A nanobody against an Anaerobacillus FeS cluster biogenesis domain-containing protein

A phenylalanine on one strand of the target, met by both CDR1 and CDR3 of the starting nanobody, was the landmark of this site on an Anaerobacillus FeS cluster biogenesis domain-containing protein. All structures and changes in binding here were computed, not measured.

Target: MVFEISQSAAEFYKNEFVLGNNEAVRLFVRGAEGFFIGVEKDLLEKESHIIEKNGVKFFITENDQWHFEGKTLDFDPKTESMILS

Starting nanobody: QVKLQQSGGGLVQPGGSLRLSCAASESVYKSDVMGWYRQAPGNQRELVATITGYLMVFYADSVKGRFTISRDNAKNTVYLQMNNLEPGDTAVYYCNLRRFSSRDPAYEYWGQGTQVTVSS

Backbone model:
Amino acid sequence: MVFEISQSAAEFYKNEFVLGNNEAVRLFVRGAEGFFIGVEKDLLEKESHIIEKNGVKFFITENDQWHFEGKTLDFDPKTESMILS
Amino acid sequence: QVKLQQSGGGLVQPGGSLRLSCAASESVYKSDVMGWYRQAPGNQRELVATITGYLMVFYADSVKGRFTISRDNAKNTVYLQMNNLEPGDTAVYYCNLRRFSSRDPAYEYWGQGTQVTVSS
């Protein structure tokens, strides 16, 4: 799987969450056509796609990976929003 | 239990701009998905844009680059800035809040609707 997270996006989520042992930032999808892209703290799943950026671990479980394939998550300071493109 | 109060909208010429607002009656969760749908006469309601309190956004292809969704968590309010409006944007716009996590069932709340008319 090819998926990238920018430094600025990782820094935002590093400040957003307090991660305990074996916890990481989960990226996930709900709804048809991916209308509901979510972020939450959760226990790290070993059989997921794991990315470490800026000292933060992110993961995407197998069922969600196809929505993120070939994309980059980046923070846009002008709109104050995360862009997945 | 959550009530969504919409404001904004109206009549504007093609190429014009409008800003829609939607305030929740109580605190919203960062994991809540807030957004906008629209429905023109004779058409099915369609998704326009969504945003979470963690700033993840989605836009329908028909509005990308022209509309910007934003969220003020302190005011429990979501906004839709609509620029370069076209007659095809004419519709009733509905604010939506969907409360879910990967583990919880979803709850859904709708605003009352706001008419946007793009006409010369």

Numbering is sequential along each chain, with no antibody scheme. Besides that phenylalanine, F36, the site included a helix bearing F12, Y13 and E16 and a strand bearing S81 and M82. Each mutant was compared with the baseline, the best design up to then.

The first mutant combined L55I and V57L in CDR2. L55 had touched target F12 and S81 and shared a backbone hydrogen bond with M82, while V57 had rested on S81. The pair was predicted to come out behind the baseline. I55 kept those contacts and added target F75, and L57 stayed on S81, but binder T68 lost target T79. The altered shapes may have shifted the loop, though neither substitution could be blamed alone.

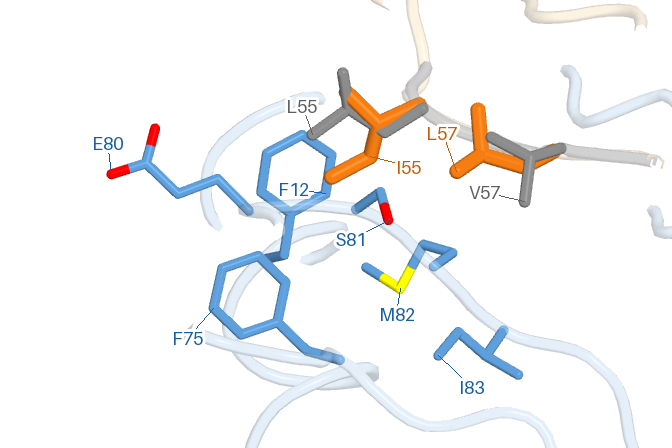
L55I and V57L beside target F12, F75, S81 and M82, with old side chains gray, new ones orange and target residues blue. Each close-up shows one of several predicted models, with close polar atoms joined by dashes; the discussion ignores those that don't recur across predictions.

L55V shortened the same leucine and came with R103Y in CDR3, where the arginine had only grazed target R30. The short version was likely much worse binding. No reliable bound arrangement emerged, so the contacts offered no explanation.

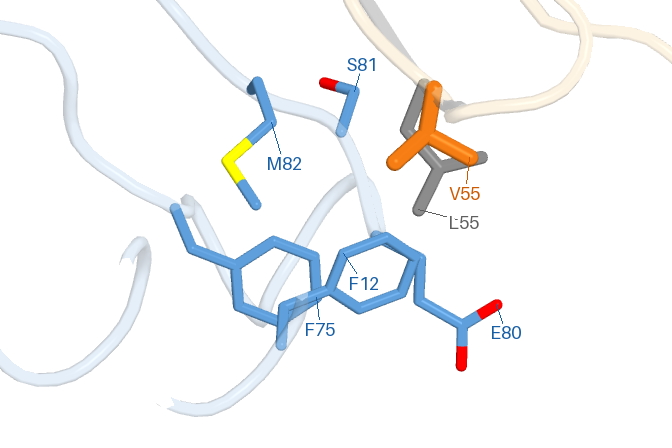
L55V near target F12, S81 and M82.

F100Y added a hydroxyl to a CDR3 ring lying against target R30 and F36. Per the model, it probably impaired recognition. Y100 kept both partners, so the contacts did not explain the loss; the hydroxyl may have been costly to shield from water.

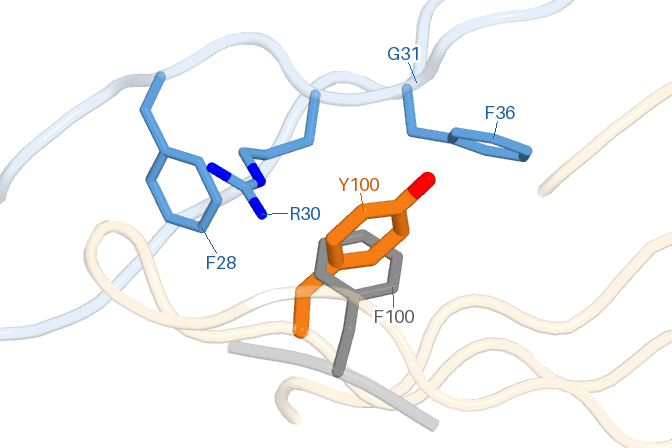
F100Y with target R30 and F36.

S102G removed a CDR3 side chain at a residue linked to target R30 by a backbone hydrogen bond. It was predicted to finish ahead and became the baseline. The bond survived, and binder V57 gained a backbone bond with target M82. Glycine's conformational freedom may have let the loop settle more comfortably.

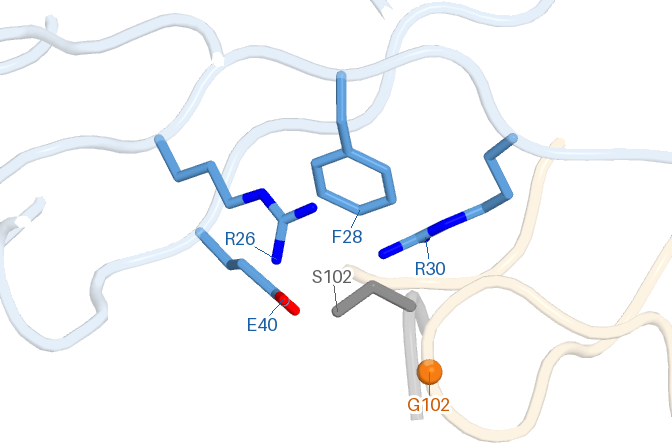
S102G near target F28 and R30.

R98Q replaced a CDR3 arginine that leaned on target F36. The forecast was no real change, and the baseline stood. Q98 had no steady partner, suggesting that the arginine's contact contributed little in this setting.

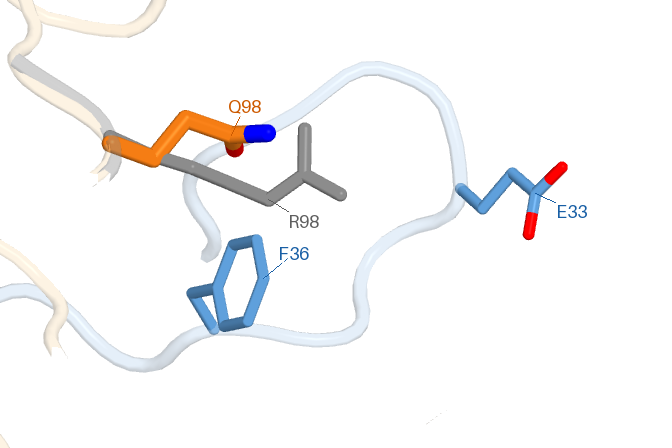
R98Q near target E33 and F36.

R103P changed an arginine that, in this baseline, touched target F28, hydrogen-bonded to the V29 backbone and formed a salt bridge with D64, despite lying near the positive R26. In the model it probably weakened recognition. P103 made no lasting contact. Losing the long charged side chain or stiffening CDR3 could have been responsible.

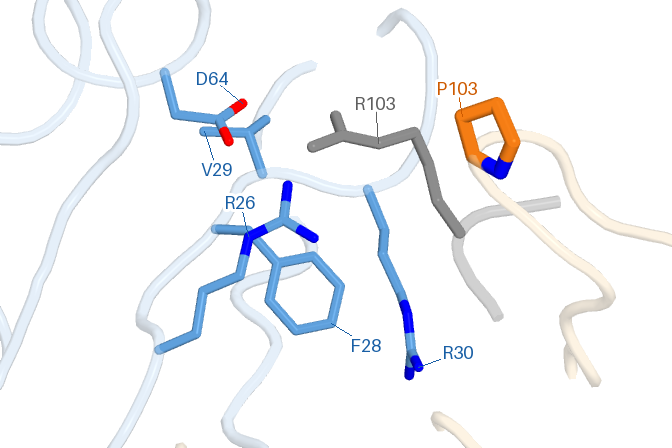
R103P with target R26, F28, V29 and D64.

V57Q and F100W came together. The valine had touched target S81 and bonded to the M82 backbone, and the phenylalanine had lain against R30 and F36. This mutant was predicted to fall far behind. It could not be placed on the target with confidence. Both new side chains were larger, so crowding at either spot was possible.

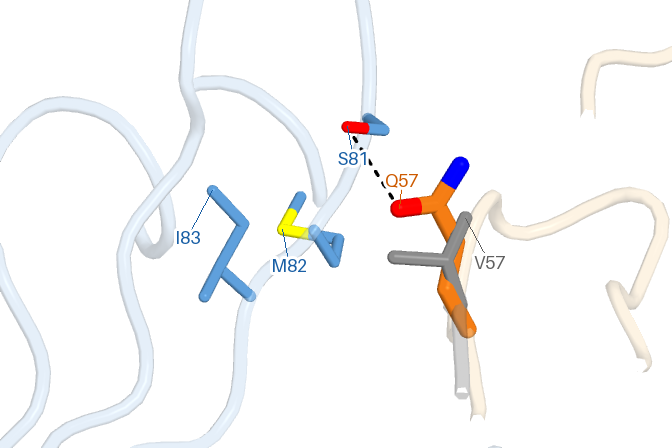
V57Q beside target S81, M82 and I83.

M56W enlarged a CDR2 residue nestled among target I37, L73 and M82. The likely result was worse binding. W56 reached further, to target V39, F68 and L84, and hydrogen-bonded to Y13, but binder T50 lost target F36 and binder Y54 lost F12. The rigid indole perhaps displaced its neighbours where flexible methionine had fitted.

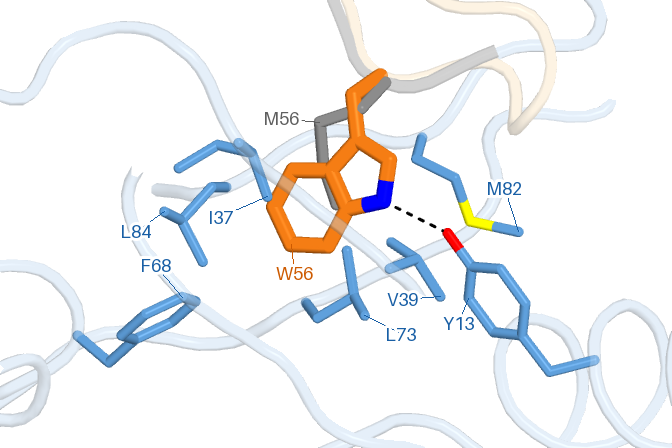
M56W among target Y13, I37, V39, L73 and M82.

V33L in CDR1 was paired with F100P. Both original residues had touched target F36, and F100 also met R30. By the model's account, recognition was probably badly impaired. L33 still reached F36, but P100 retained only R30, and binder R98 also lost F36. Uncovering that ring was a plausible cause, although the substitutions were not separated.

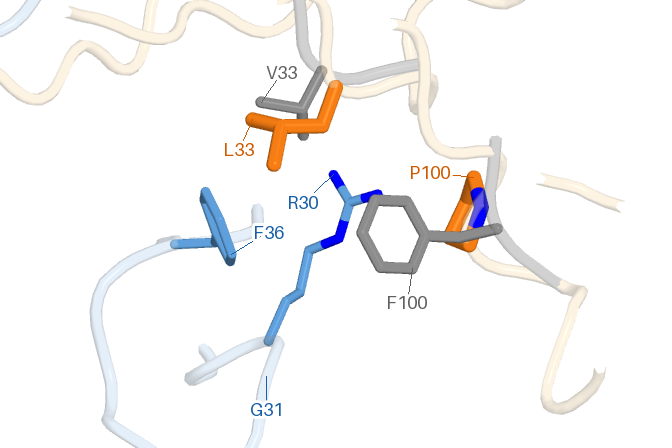
V33L and F100P around target R30 and F36.

V57I added one carbon to the valine next to target S81 and M82. It was expected to trail the baseline by a wide margin. I57 still touched S81, but the backbone bond to M82 was gone. There seemed to be little room for extra bulk beside this strand.

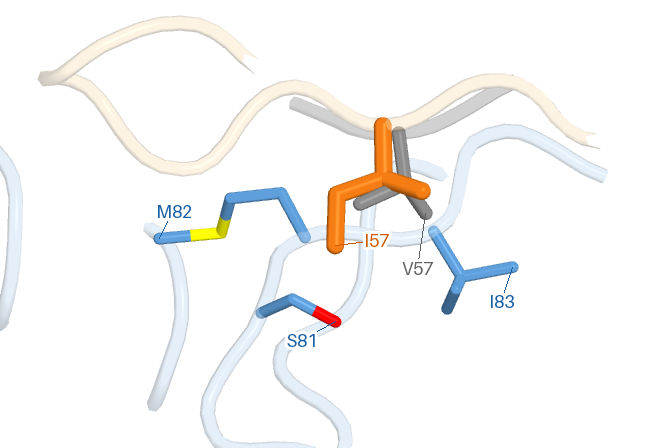
V57I against target S81, M82 and I83.

F58Y put a hydroxyl on a CDR2 ring that rested against target F35. The short version was likely better binding, and it joined S102G in the baseline. Y58 held no steady contact in this model, while binder Y54 picked up target V39. The contacts left the gain largely unexplained.

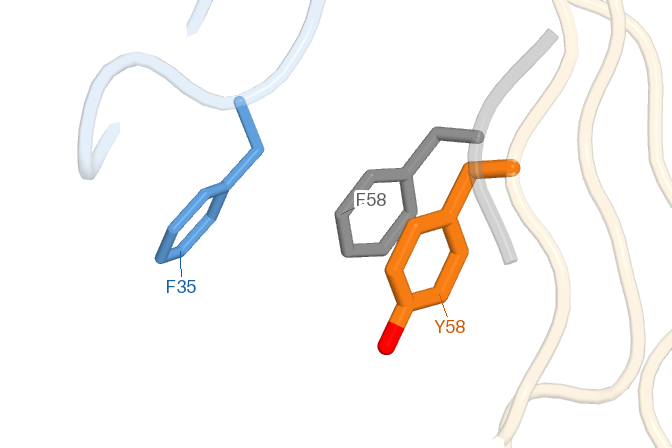
F58Y near target F35.

S31R and V33Y both altered CDR1, where the serine had brushed target R30 and the valine had touched F36. Per the model, the pair probably enhanced recognition, and both were carried forward. R31 formed a salt bridge with target E40. Y33 lay against target F36 and I37 and hydrogen-bonded to the backbone from F36 to G38, while binder T50 bonded to the backbone of target F35. Tyrosine plausibly suited a strand offering both oily side chains and free backbone groups, but the credit belonged to the pair. The gain came despite binder V57 losing its M82 bond.

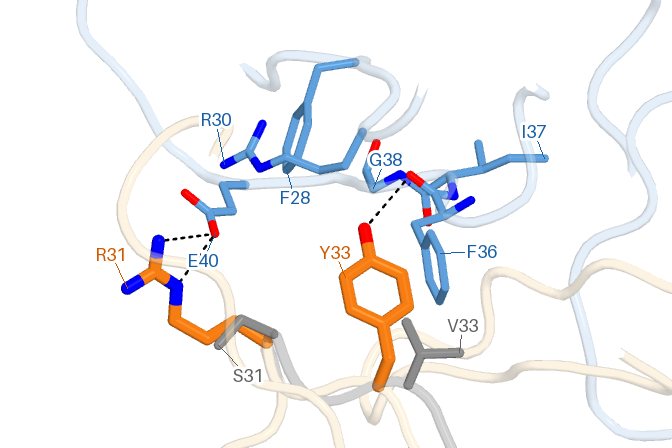
S31R and V33Y with target F36, I37, G38 and E40.

R31I then replaced the arginine paired with target E40. It was predicted to finish level, so R31 stayed. I31 simply rested against E40. The salt bridge thus appeared dispensable, hinting that Y33 mattered more in the preceding gain.

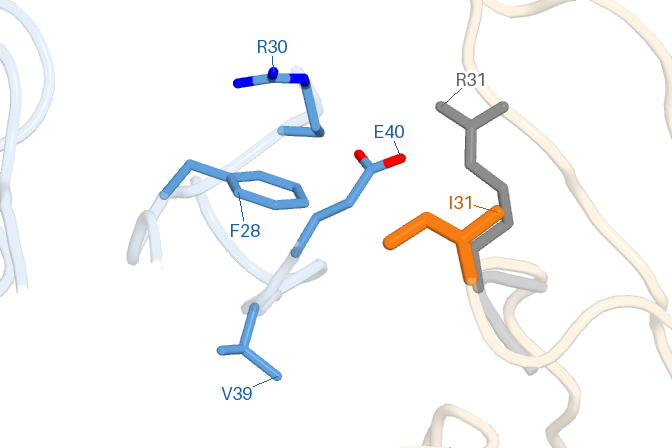
R31I near target V39 and E40.

R98I returned to the arginine on target F36. The forecast was worse binding. I98 still touched the ring, but binder T50 lost its bond to the target F35 backbone. Since glutamine had been tolerated on an earlier baseline, the branched, nonpolar shape seemed a likelier problem than the missing charge.

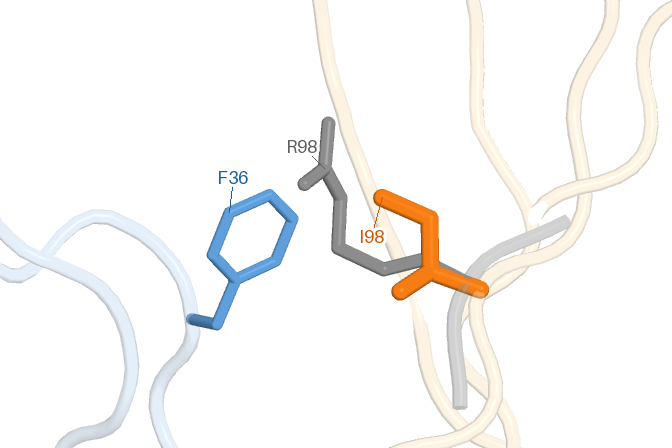
R98I beside target F36.

R103K swapped an arginine that by now only skimmed target R30. In the model it probably left recognition intact, and it was not adopted. K103 lightly brushed target N63. Set against the proline result, this suggested that a flexible, positive residue sufficed here.

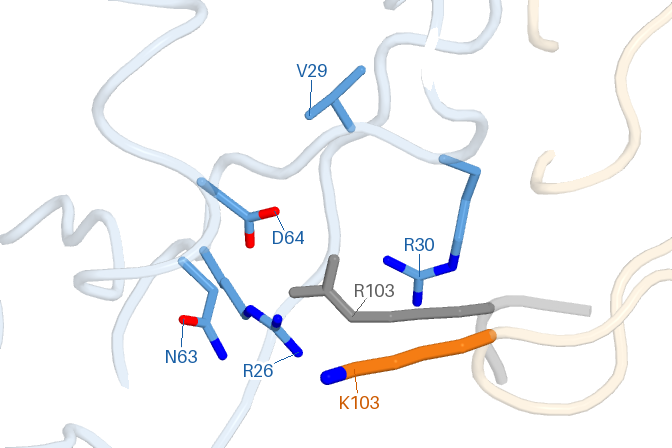
R103K near target R30, N63 and D64.

V57T gave the valine on target S81 a polar replacement of similar shape. It was expected to come out even, and the baseline remained. T57 hydrogen-bonded to the target M82 backbone without an evident net gain. Every larger residue tried here had been part of a poorer mutant, so size appeared to matter more than polarity.

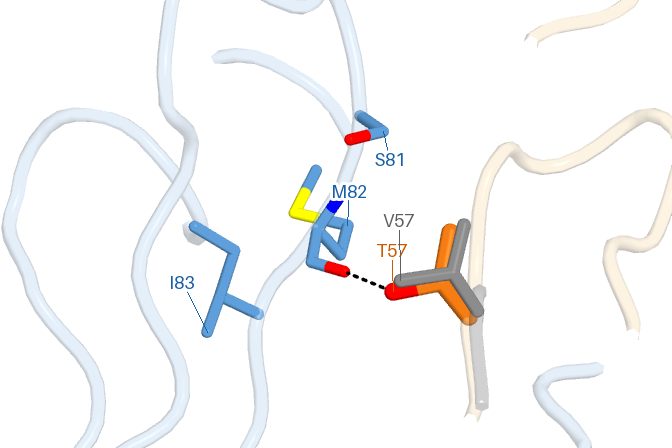
V57T beside target S81, M82 and I83.

The best design overall carried S31R, V33Y, F58Y and S102G and was predicted to bind far better than the start. Its interface was modelled with confidence, and in that model Y58 did touch target F35.

Final nanobody: QVKLQQSGGGLVQPGGSLRLSCAASESVYKRDYMGWYRQAPGNQRELVATITGYLMVYYADSVKGRFTISRDNAKNTVYLQMNNLEPGDTAVYYCNLRRFSGRDPAYEYWGQGTQVTVSS

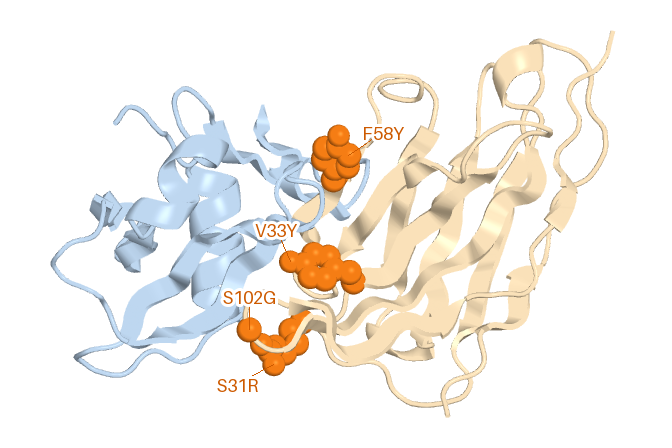
The final complex, with the target pale blue, the binder pale orange and side chains that differ from the start as orange spheres.

The predictions favored a binder that covered target F36 with aromatic rings: tyrosine at binder position 33, introduced alongside R31 and also bonding to the strand's backbone, and phenylalanine rather than tyrosine at 100. In CDR2 they favored keeping L55 against target F12 and M82, flexible M56 in the hydrophobic patch at target I37, V39 and L73, a side chain no larger than valine or threonine at 57, and tyrosine at 58. In CDR3 they preferred glycine at 102 and accepted arginine or lysine at 103. Binder K30 and Y54 met the target's helix but were never varied, and charge at 31 and 98 looked optional. The choices to avoid were extra bulk at 56 or 57, isoleucine at 98 and proline at 103. Additional contacts alone did not guarantee better predicted binding.